The surface we are looking at belongs to the toxin Doc from Streptomyces. It is a patch of aromatic and aliphatic side chains carried on helices, together with arginines and a short acidic loop. Covering it is a helical minibinder of 75 residues.

Here is the target: MDLHIDIRWLLDRQEELLGKDLGVRDYSGLVAAVARHRVNTPQLDMGTPDAYWRAAALLEQLVLLRPLPARNAYFAYGVAVAYIRASGEEIDDSFELWRDLITDIRALRLTVYDIADRMRSWSSNG

And here is the starting binder: MSEEEIEELVEEIAEESVRAIVIFGINTEKDFKFMLRNVLKSQFKKGKLKTREEQMEFARRYIEKLRREWERMRQ

The predicted pose of the binder on its target:
Amino acid sequence: MDLHIDIRWLLDRQEELLGKDLGVRDYSGLVAAVARHRVNTPQLDMGTPDAYWRAAALLEQLVLLRPLPARNAYFAYGVAVAYIRASGEEIDDSFELWRDLITDIRALRLTVYDIADRMRSWSSNG
Amino acid sequence: MSEEEIEELVEEIAEESVRAIVIFGINTEKDFKFMLRNVLKSQFKKGKLKTREEQMEFARRYIEKLRREWERMRQ
């Protein structure tokens, strides 16, 4: 399923995960995440990007741009998992997998394609 | 699993959970309950803690160890 979300969807996830009081430090990070996940990139020459690629785009942008005052990693994790499941796909939500993934993203070791590949590898093991 | 095997698993997983708490900023009872369910599910998928009795024994030890590890890291 090709699900496109917006900033309202992200703010709903923020409220569900973190409560109402945290707020947003920098809305441009939310805008960037929404924009990136909607891209149909020629580099994917397999047609429209799948849910894992789009979740990876959301995750990457939220982790690196840190739109919230705090707990951006937990927010990014929850958004990515929710997106994949809302798209009708399965995903392993084990904290150790996502902790390691986010650590590697912060270290700038992974492209969005690498992130998506890692997520897909977890589902095939499940 | 024996009680000894469960204790060894608790020690390993609790230490890793403290690191996840720091990275994710987990700090509410709801967050900790979600983390416990997440850990139990992950171990079940790996073929561990397959019975309710094993899961309950793990959870009891895990919660206690996690609290001690968390306090140790804050000092």

The structures and binding effects that follow may be plausible, but all are computed and none is measured.

At the outset, the binder's first helix sets F24 among the target's A73, Y74, Y77, F95, W98, R99 and I102. Its second helix gathers F34, M35 and N38 around target F95, and offers lysines to the target's D92, D93 and E96. Each design makes one or two swaps in the best binder so far, which we call the reference.

We begin in the first helix with I23Y, which is predicted to be deleterious. The isoleucine rests against target R99, whereas the tyrosine version cannot be placed on the target with confidence. The ring may be too bulky here, but we have no reliable contacts to check that against.

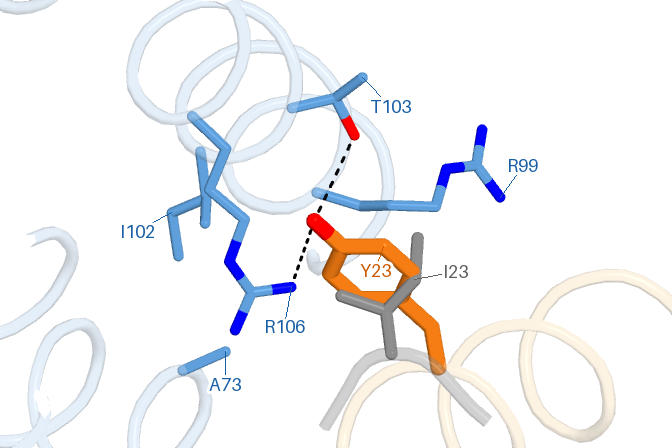
I23Y near target A73, R99 and I102, with the old side chain in gray, the new one in orange and target residues in blue. Throughout, dashed lines are the polar contacts of just the one model drawn; the text counts only contacts that most of the models share.

At the same position, I23L is predicted to be beneficial. Leucine keeps the contact with target R99 and also reaches A73 and I102. Next door, binder F24 gains a backbone hydrogen bond to target R71 while giving up R99 and I102, and binder F34 leaves target Y77. Leucine is the same size as isoleucine but branches farther from the backbone, so shape probably makes the difference. This design becomes the reference.

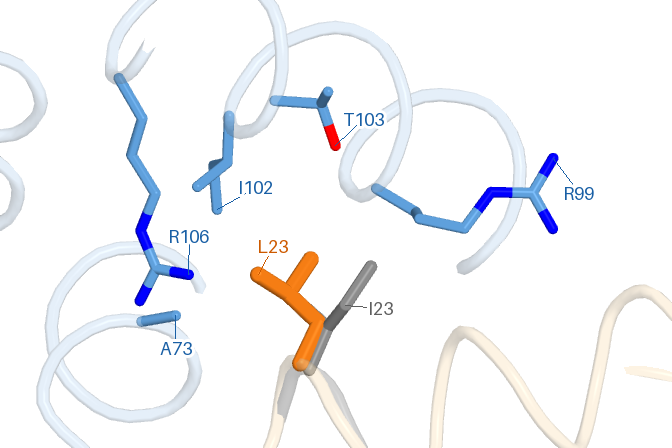
I23L beside target A73, R99 and I102.

One turn back along the helix comes A20N, and predicted affinity is much higher. Alanine only grazes the target's F95 and R99. Asparagine lies against the first and hydrogen bonds to the second, and target R99 also picks up a salt bridge from binder E16 and renewed contact with binder F24. A small amide seems well suited to a gap between an aromatic ring and an arginine. We carry N20 forward with L23.

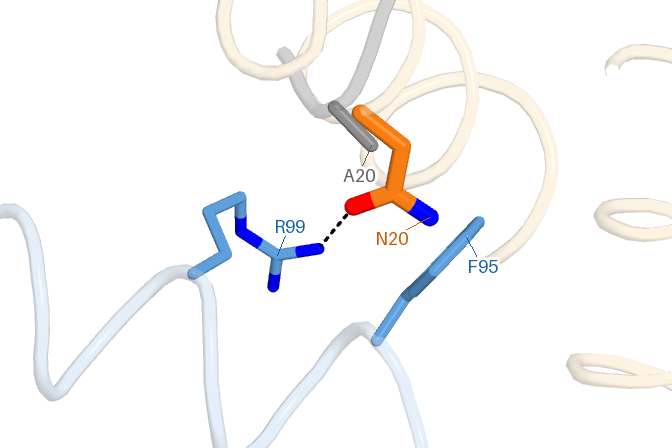
A20N with target F95 and R99.

In the second helix, K30E is predicted to be neutral. The lysine just brushes the target's E16, and the glutamate finds no lasting partner. So little contact may explain why even a charge reversal goes unnoticed. The reference keeps its lysine.

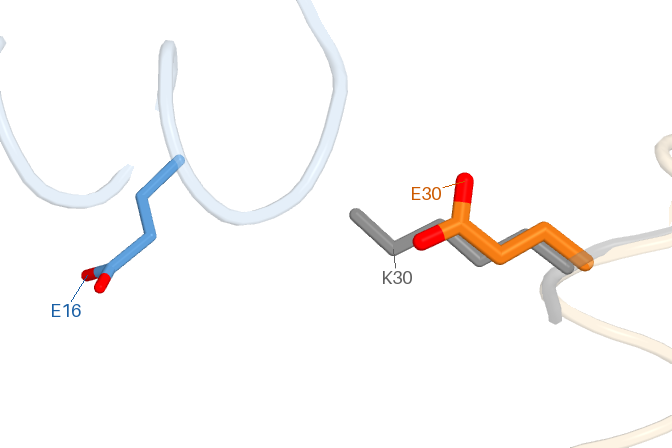
K30E and the target's E16.

Now we pair L23W with F24M in the first helix, and the calculation strongly disfavors the result. In the reference, L23 meets target A73 and R99, and F24 sits deep among the target's aromatic residues. With both replaced, no dependable binding arrangement emerges. Crowding at one position and the loss of a ring at the other could each contribute, and this design cannot separate them.

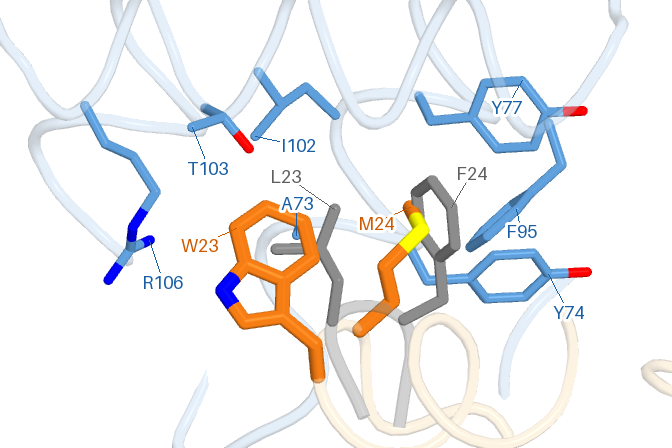
L23W and F24M among target A73, Y74, Y77, F95 and I102.

F34K with K46W, both in the second helix, is far inferior by the score. The swaps remove a ring that leans on target F95 and a salt bridge to target E96, and the binder's placement becomes uncertain. Putting a charge against a hydrophobic patch is usually costly, though either swap could be responsible.

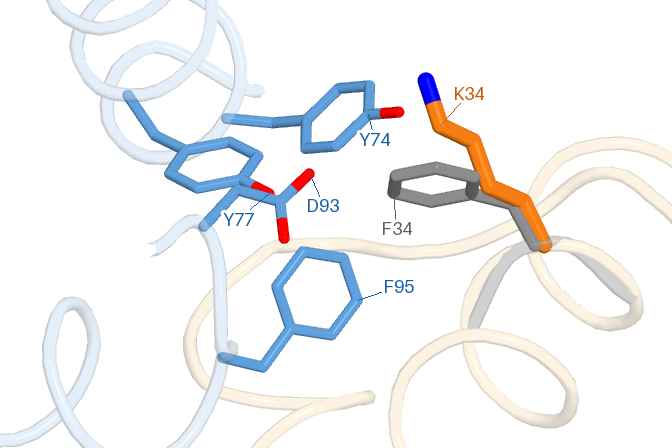
F34K, overlaid on the earlier design's pose, near target Y74, Y77, D93 and F95.

Back in the first helix, L23P is predicted to be severely damaging. Leucine's contacts with target A73 and R99 give way to a complex too uncertain to interpret. Proline lacks the backbone hydrogen that a helix uses for bonding, so it may distort the turn that presents binder F24.

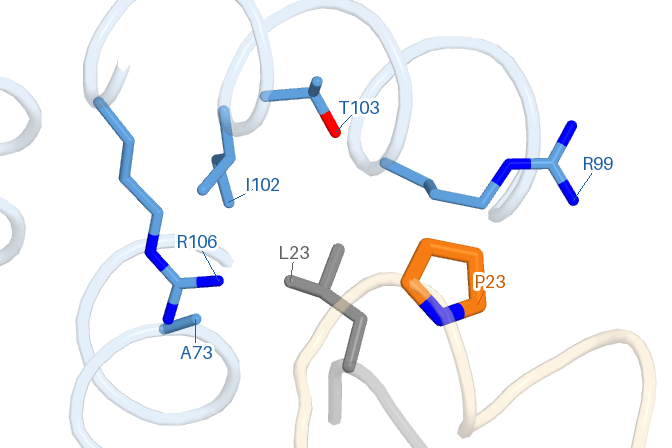
L23P facing target A73, R99 and I102.

With M35Y in the second helix, predicted affinity is much lower. Tyrosine touches target F95, as methionine does, but elsewhere binder N20 loses that same ring and binder F24 loses its backbone hydrogen bond to target R71. A close approach of like charges, binder R19 and target R99, also disappears, evidently without compensating. Perhaps a rigid ring in place of a flexible chain nudges the first helix out of position.

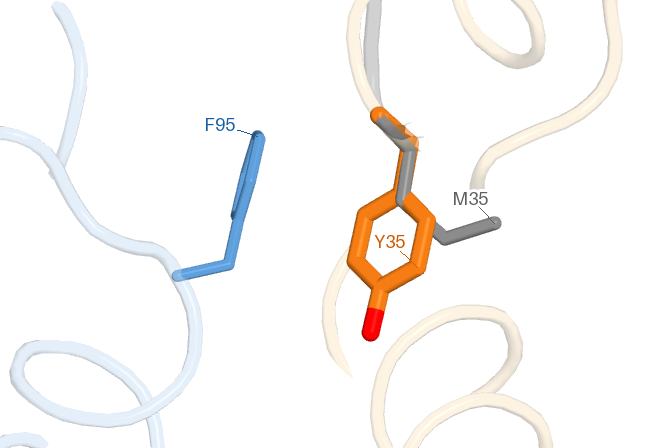
M35Y against target F95.

A turn farther along, N38M is predicted to be highly deleterious. Asparagine hydrogen bonds to the target backbone at D93 and F95 while nestling against S94 and F95. Methionine has no amide to make those bonds, which may be why this design has no trustworthy position on the target.

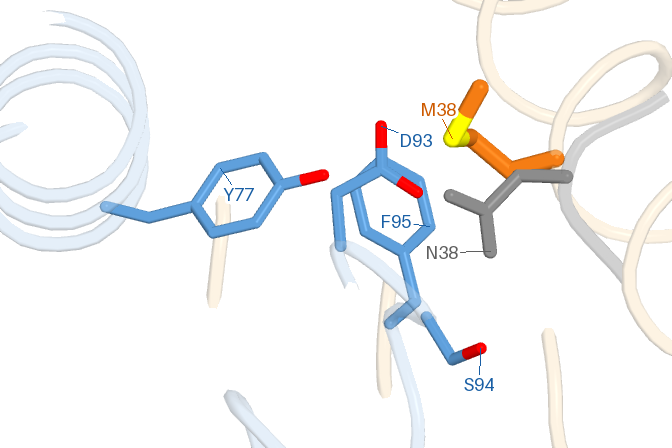
N38M with target Y77, D93, S94 and F95.

S42R, also in the second helix, is inferior by the score. Serine lightly touches target S94 and E96. Arginine lies along E96 and forms a salt bridge with it, and binder R19, I26 and F34 gain contacts too. However, binder K46 loses its own bridge to target E96. The arginine may merely displace an existing partner, although the contacts do not fully explain the decline.

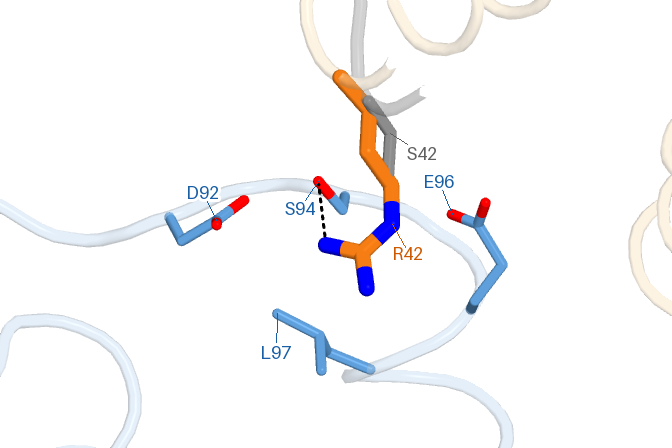
S42R near target D92, S94, E96 and L97.

We return to binder position 35 with M35F, which the calculation heavily disfavors. Contact with target F95 survives, and new contacts appear, including hydrogen bonds from binder N27 to target R71 and from binder N38 to target D93. Yet binder N20 again parts from F95, and binder F24 again loses its bond to R71. Tyrosine and phenylalanine share these losses, which points to the ring rather than the hydroxyl as the likely trouble.

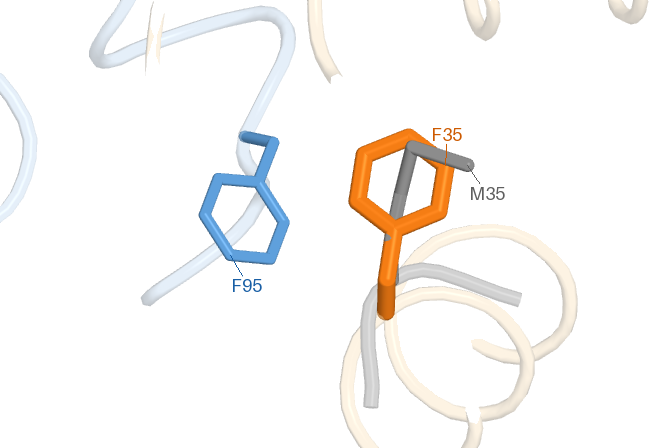
M35F beside target F95.

Its neighbor's swap, F34V, gives far lower predicted affinity. Phenylalanine reaches target F95, while with valine the model cannot settle on a complex. Valine is short and a poorer helix former, so being hydrophobic is apparently not enough here. Both designs that remove this ring fare much worse.

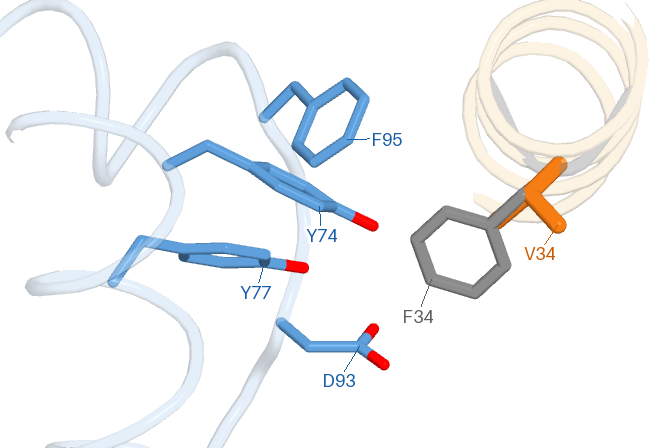
F34V, laid onto the earlier design's pose, with target Y74, Y77, D93 and F95.

N38W in the second helix is predicted to be very damaging. The compact amide that bonds to the backbone of target D93 and F95 becomes a large double ring, and no convincing docked structure results. Tryptophan can donate a hydrogen bond, but probably cannot match asparagine's geometry in this space.

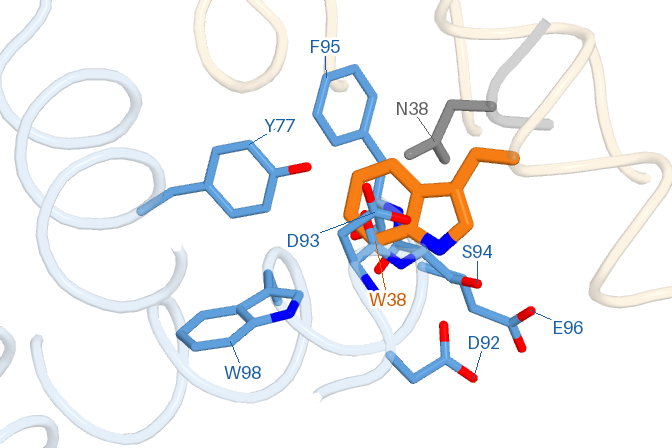
N38W, superimposed on the earlier design's pose, near target Y77, D93, S94, F95 and W98.

Next, G25Y in the loop after the first helix comes with K46R in the second, and the pair is greatly inferior by the score. In the reference, G25 makes a backbone hydrogen bond to target R71 and K46 pairs with target E96. The new contacts cannot be read with any confidence. Arginine preserves the charge, whereas glycine permits turns that tyrosine resists, so we may suspect the loop, but neither swap is tested alone.

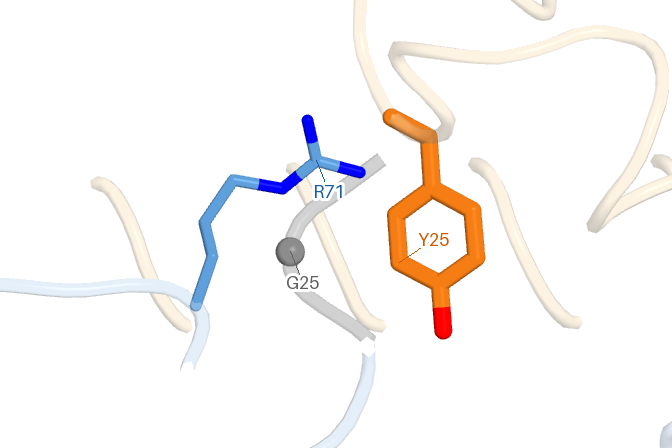
G25Y, placed on the earlier design's pose, next to target R71.

E16G in the first helix, together with K30R in the second, is predicted to be advantageous. Glycine retains the backbone hydrogen bond to target R99. It gives up the glutamate's salt bridge to that residue, but also removes a negative charge close to target E96. Meanwhile, where lysine only skimmed the target's E16, arginine hydrogen bonds to the backbone of target L17. Relief of repulsion, the new bond or both could account for the gain. Both swaps enter the reference.

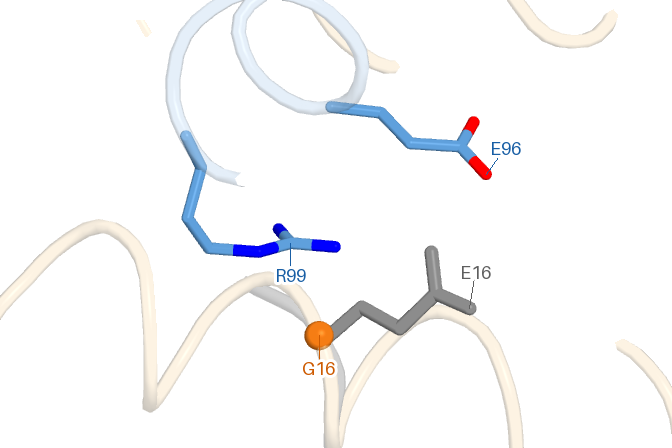
The binder's E16G with target E96 and R99.

Against this new reference, K46Y in the second helix is disfavored by the calculation. The salt bridge to target E96 is exchanged for glancing contacts with target D92, S94 and L97. Binder D31 gains a contact with target Y74, but this acidic edge appears to be better served by a positive charge.

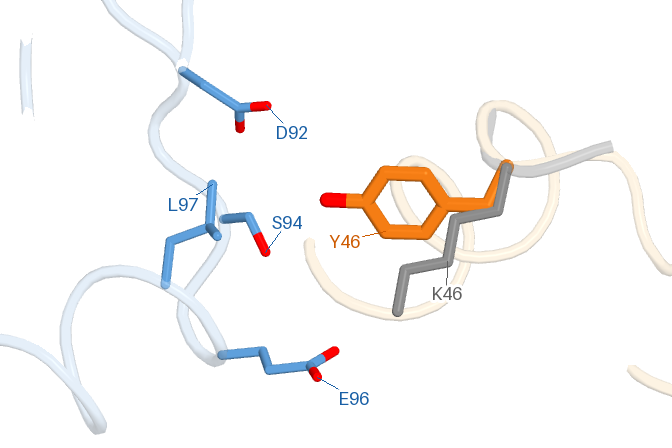
K46Y near target D92, S94, E96 and L97.

F24M, now on its own in the first helix, is predicted to be strongly deleterious. Methionine still meets target A73, Y74, Y77, F95 and I102, but loses W98, R99 and the backbone bond to R71. The binder's L23, S42 and K45 also let go of target A73, S94 and D92, respectively. A broad, flat ring seems to seat the whole binder in a way that a slender chain cannot.

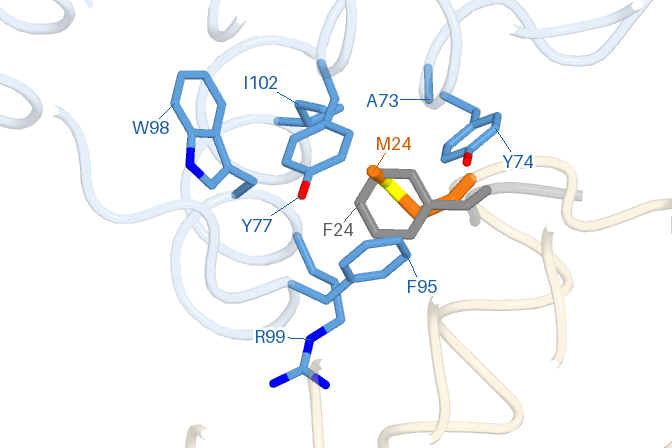
F24M among target A73, Y74, Y77, F95, W98, R99 and I102.

Combining G16Q and L23F in the first helix lowers predicted affinity. Glutamine keeps the backbone bond to target R99 and adds a side-chain hydrogen bond, while phenylalanine meets target A73, R99 and I102 just as leucine does. Elsewhere, binder I26 and N38 gain contacts, and binder K41 approaches the like-charged target R85. That repulsion or the larger ring might matter, but the contacts offer no clear explanation and neither swap is isolated.

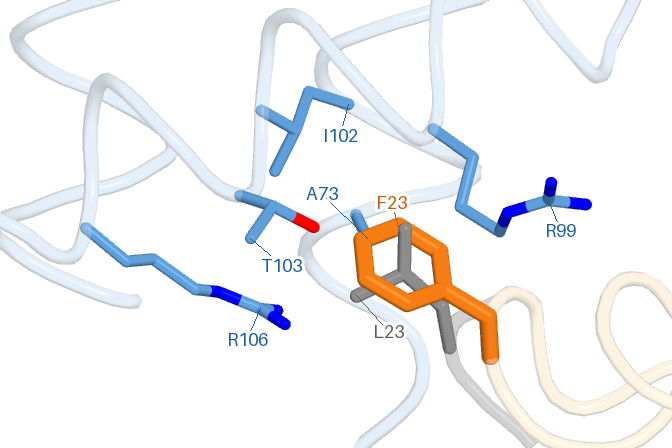
L23F beside target A73, R99 and I102.

N38K in the second helix is much inferior by the score. Lysine stays against target D93 and F95 and forms a salt bridge with D93, but the hydrogen bonds to their backbone are gone. Binder K41 loses its bridge to that aspartate, and binder N20 and S42 lose contact with target F95 and the bond to target S94, respectively. New contacts from binder N27 and D31 do not make up for this. Taken with methionine and tryptophan, lysine suggests that this position depends on a precise fit to the target's backbone.

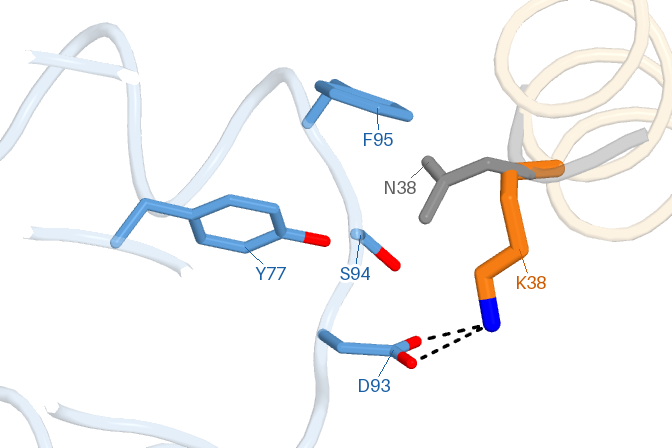
N38K with target Y77, D93, S94 and F95.

The best design overall therefore carries E16G, A20N, I23L and K30R. It is far superior to the starting binder by the score, and its interface is modelled with confidence.

Its sequence is: MSEEEIEELVEEIAEGSVRNIVLFGINTERDFKFMLRNVLKSQFKKGKLKTREEQMEFARRYIEKLRREWERMRQ

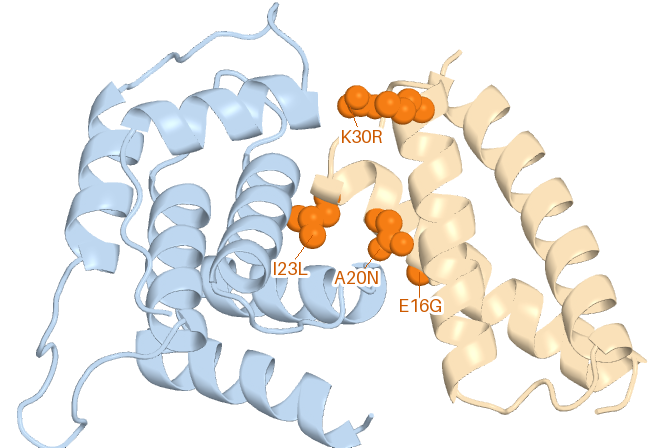
The whole final complex, with the target in pale blue, the binder in pale orange and the side chains that differ from the start as orange spheres.

So what does this target want from a binder? The predictions favor a hydrophobic center, with binder F24 seated among the target's aromatic residues, leucine at 23 beside it, and phenylalanine at 34 and flexible methionine at 35 against target F95. They favor small amides nearby: binder N20 to span target F95 and R99, and binder N38 to bond with the backbone of target D93 and F95.

Around that center they favor complementary charges, with binder K41, K45 and K46 facing target D93, D92 and E96, and binder D31 facing target R71, though of these only K46 is probed directly. Serine is preferred to arginine at binder position 42, and glycine at 16 with arginine at 30 is favored as a pair.

On the binder, the calculations argue against proline and probably aromatic rings at 23, against rings at 35, and against giving up the phenylalanines at 24 and 34 or the asparagine at 38. They also discourage adding a positive side chain that takes over an acidic partner already held by a neighbor.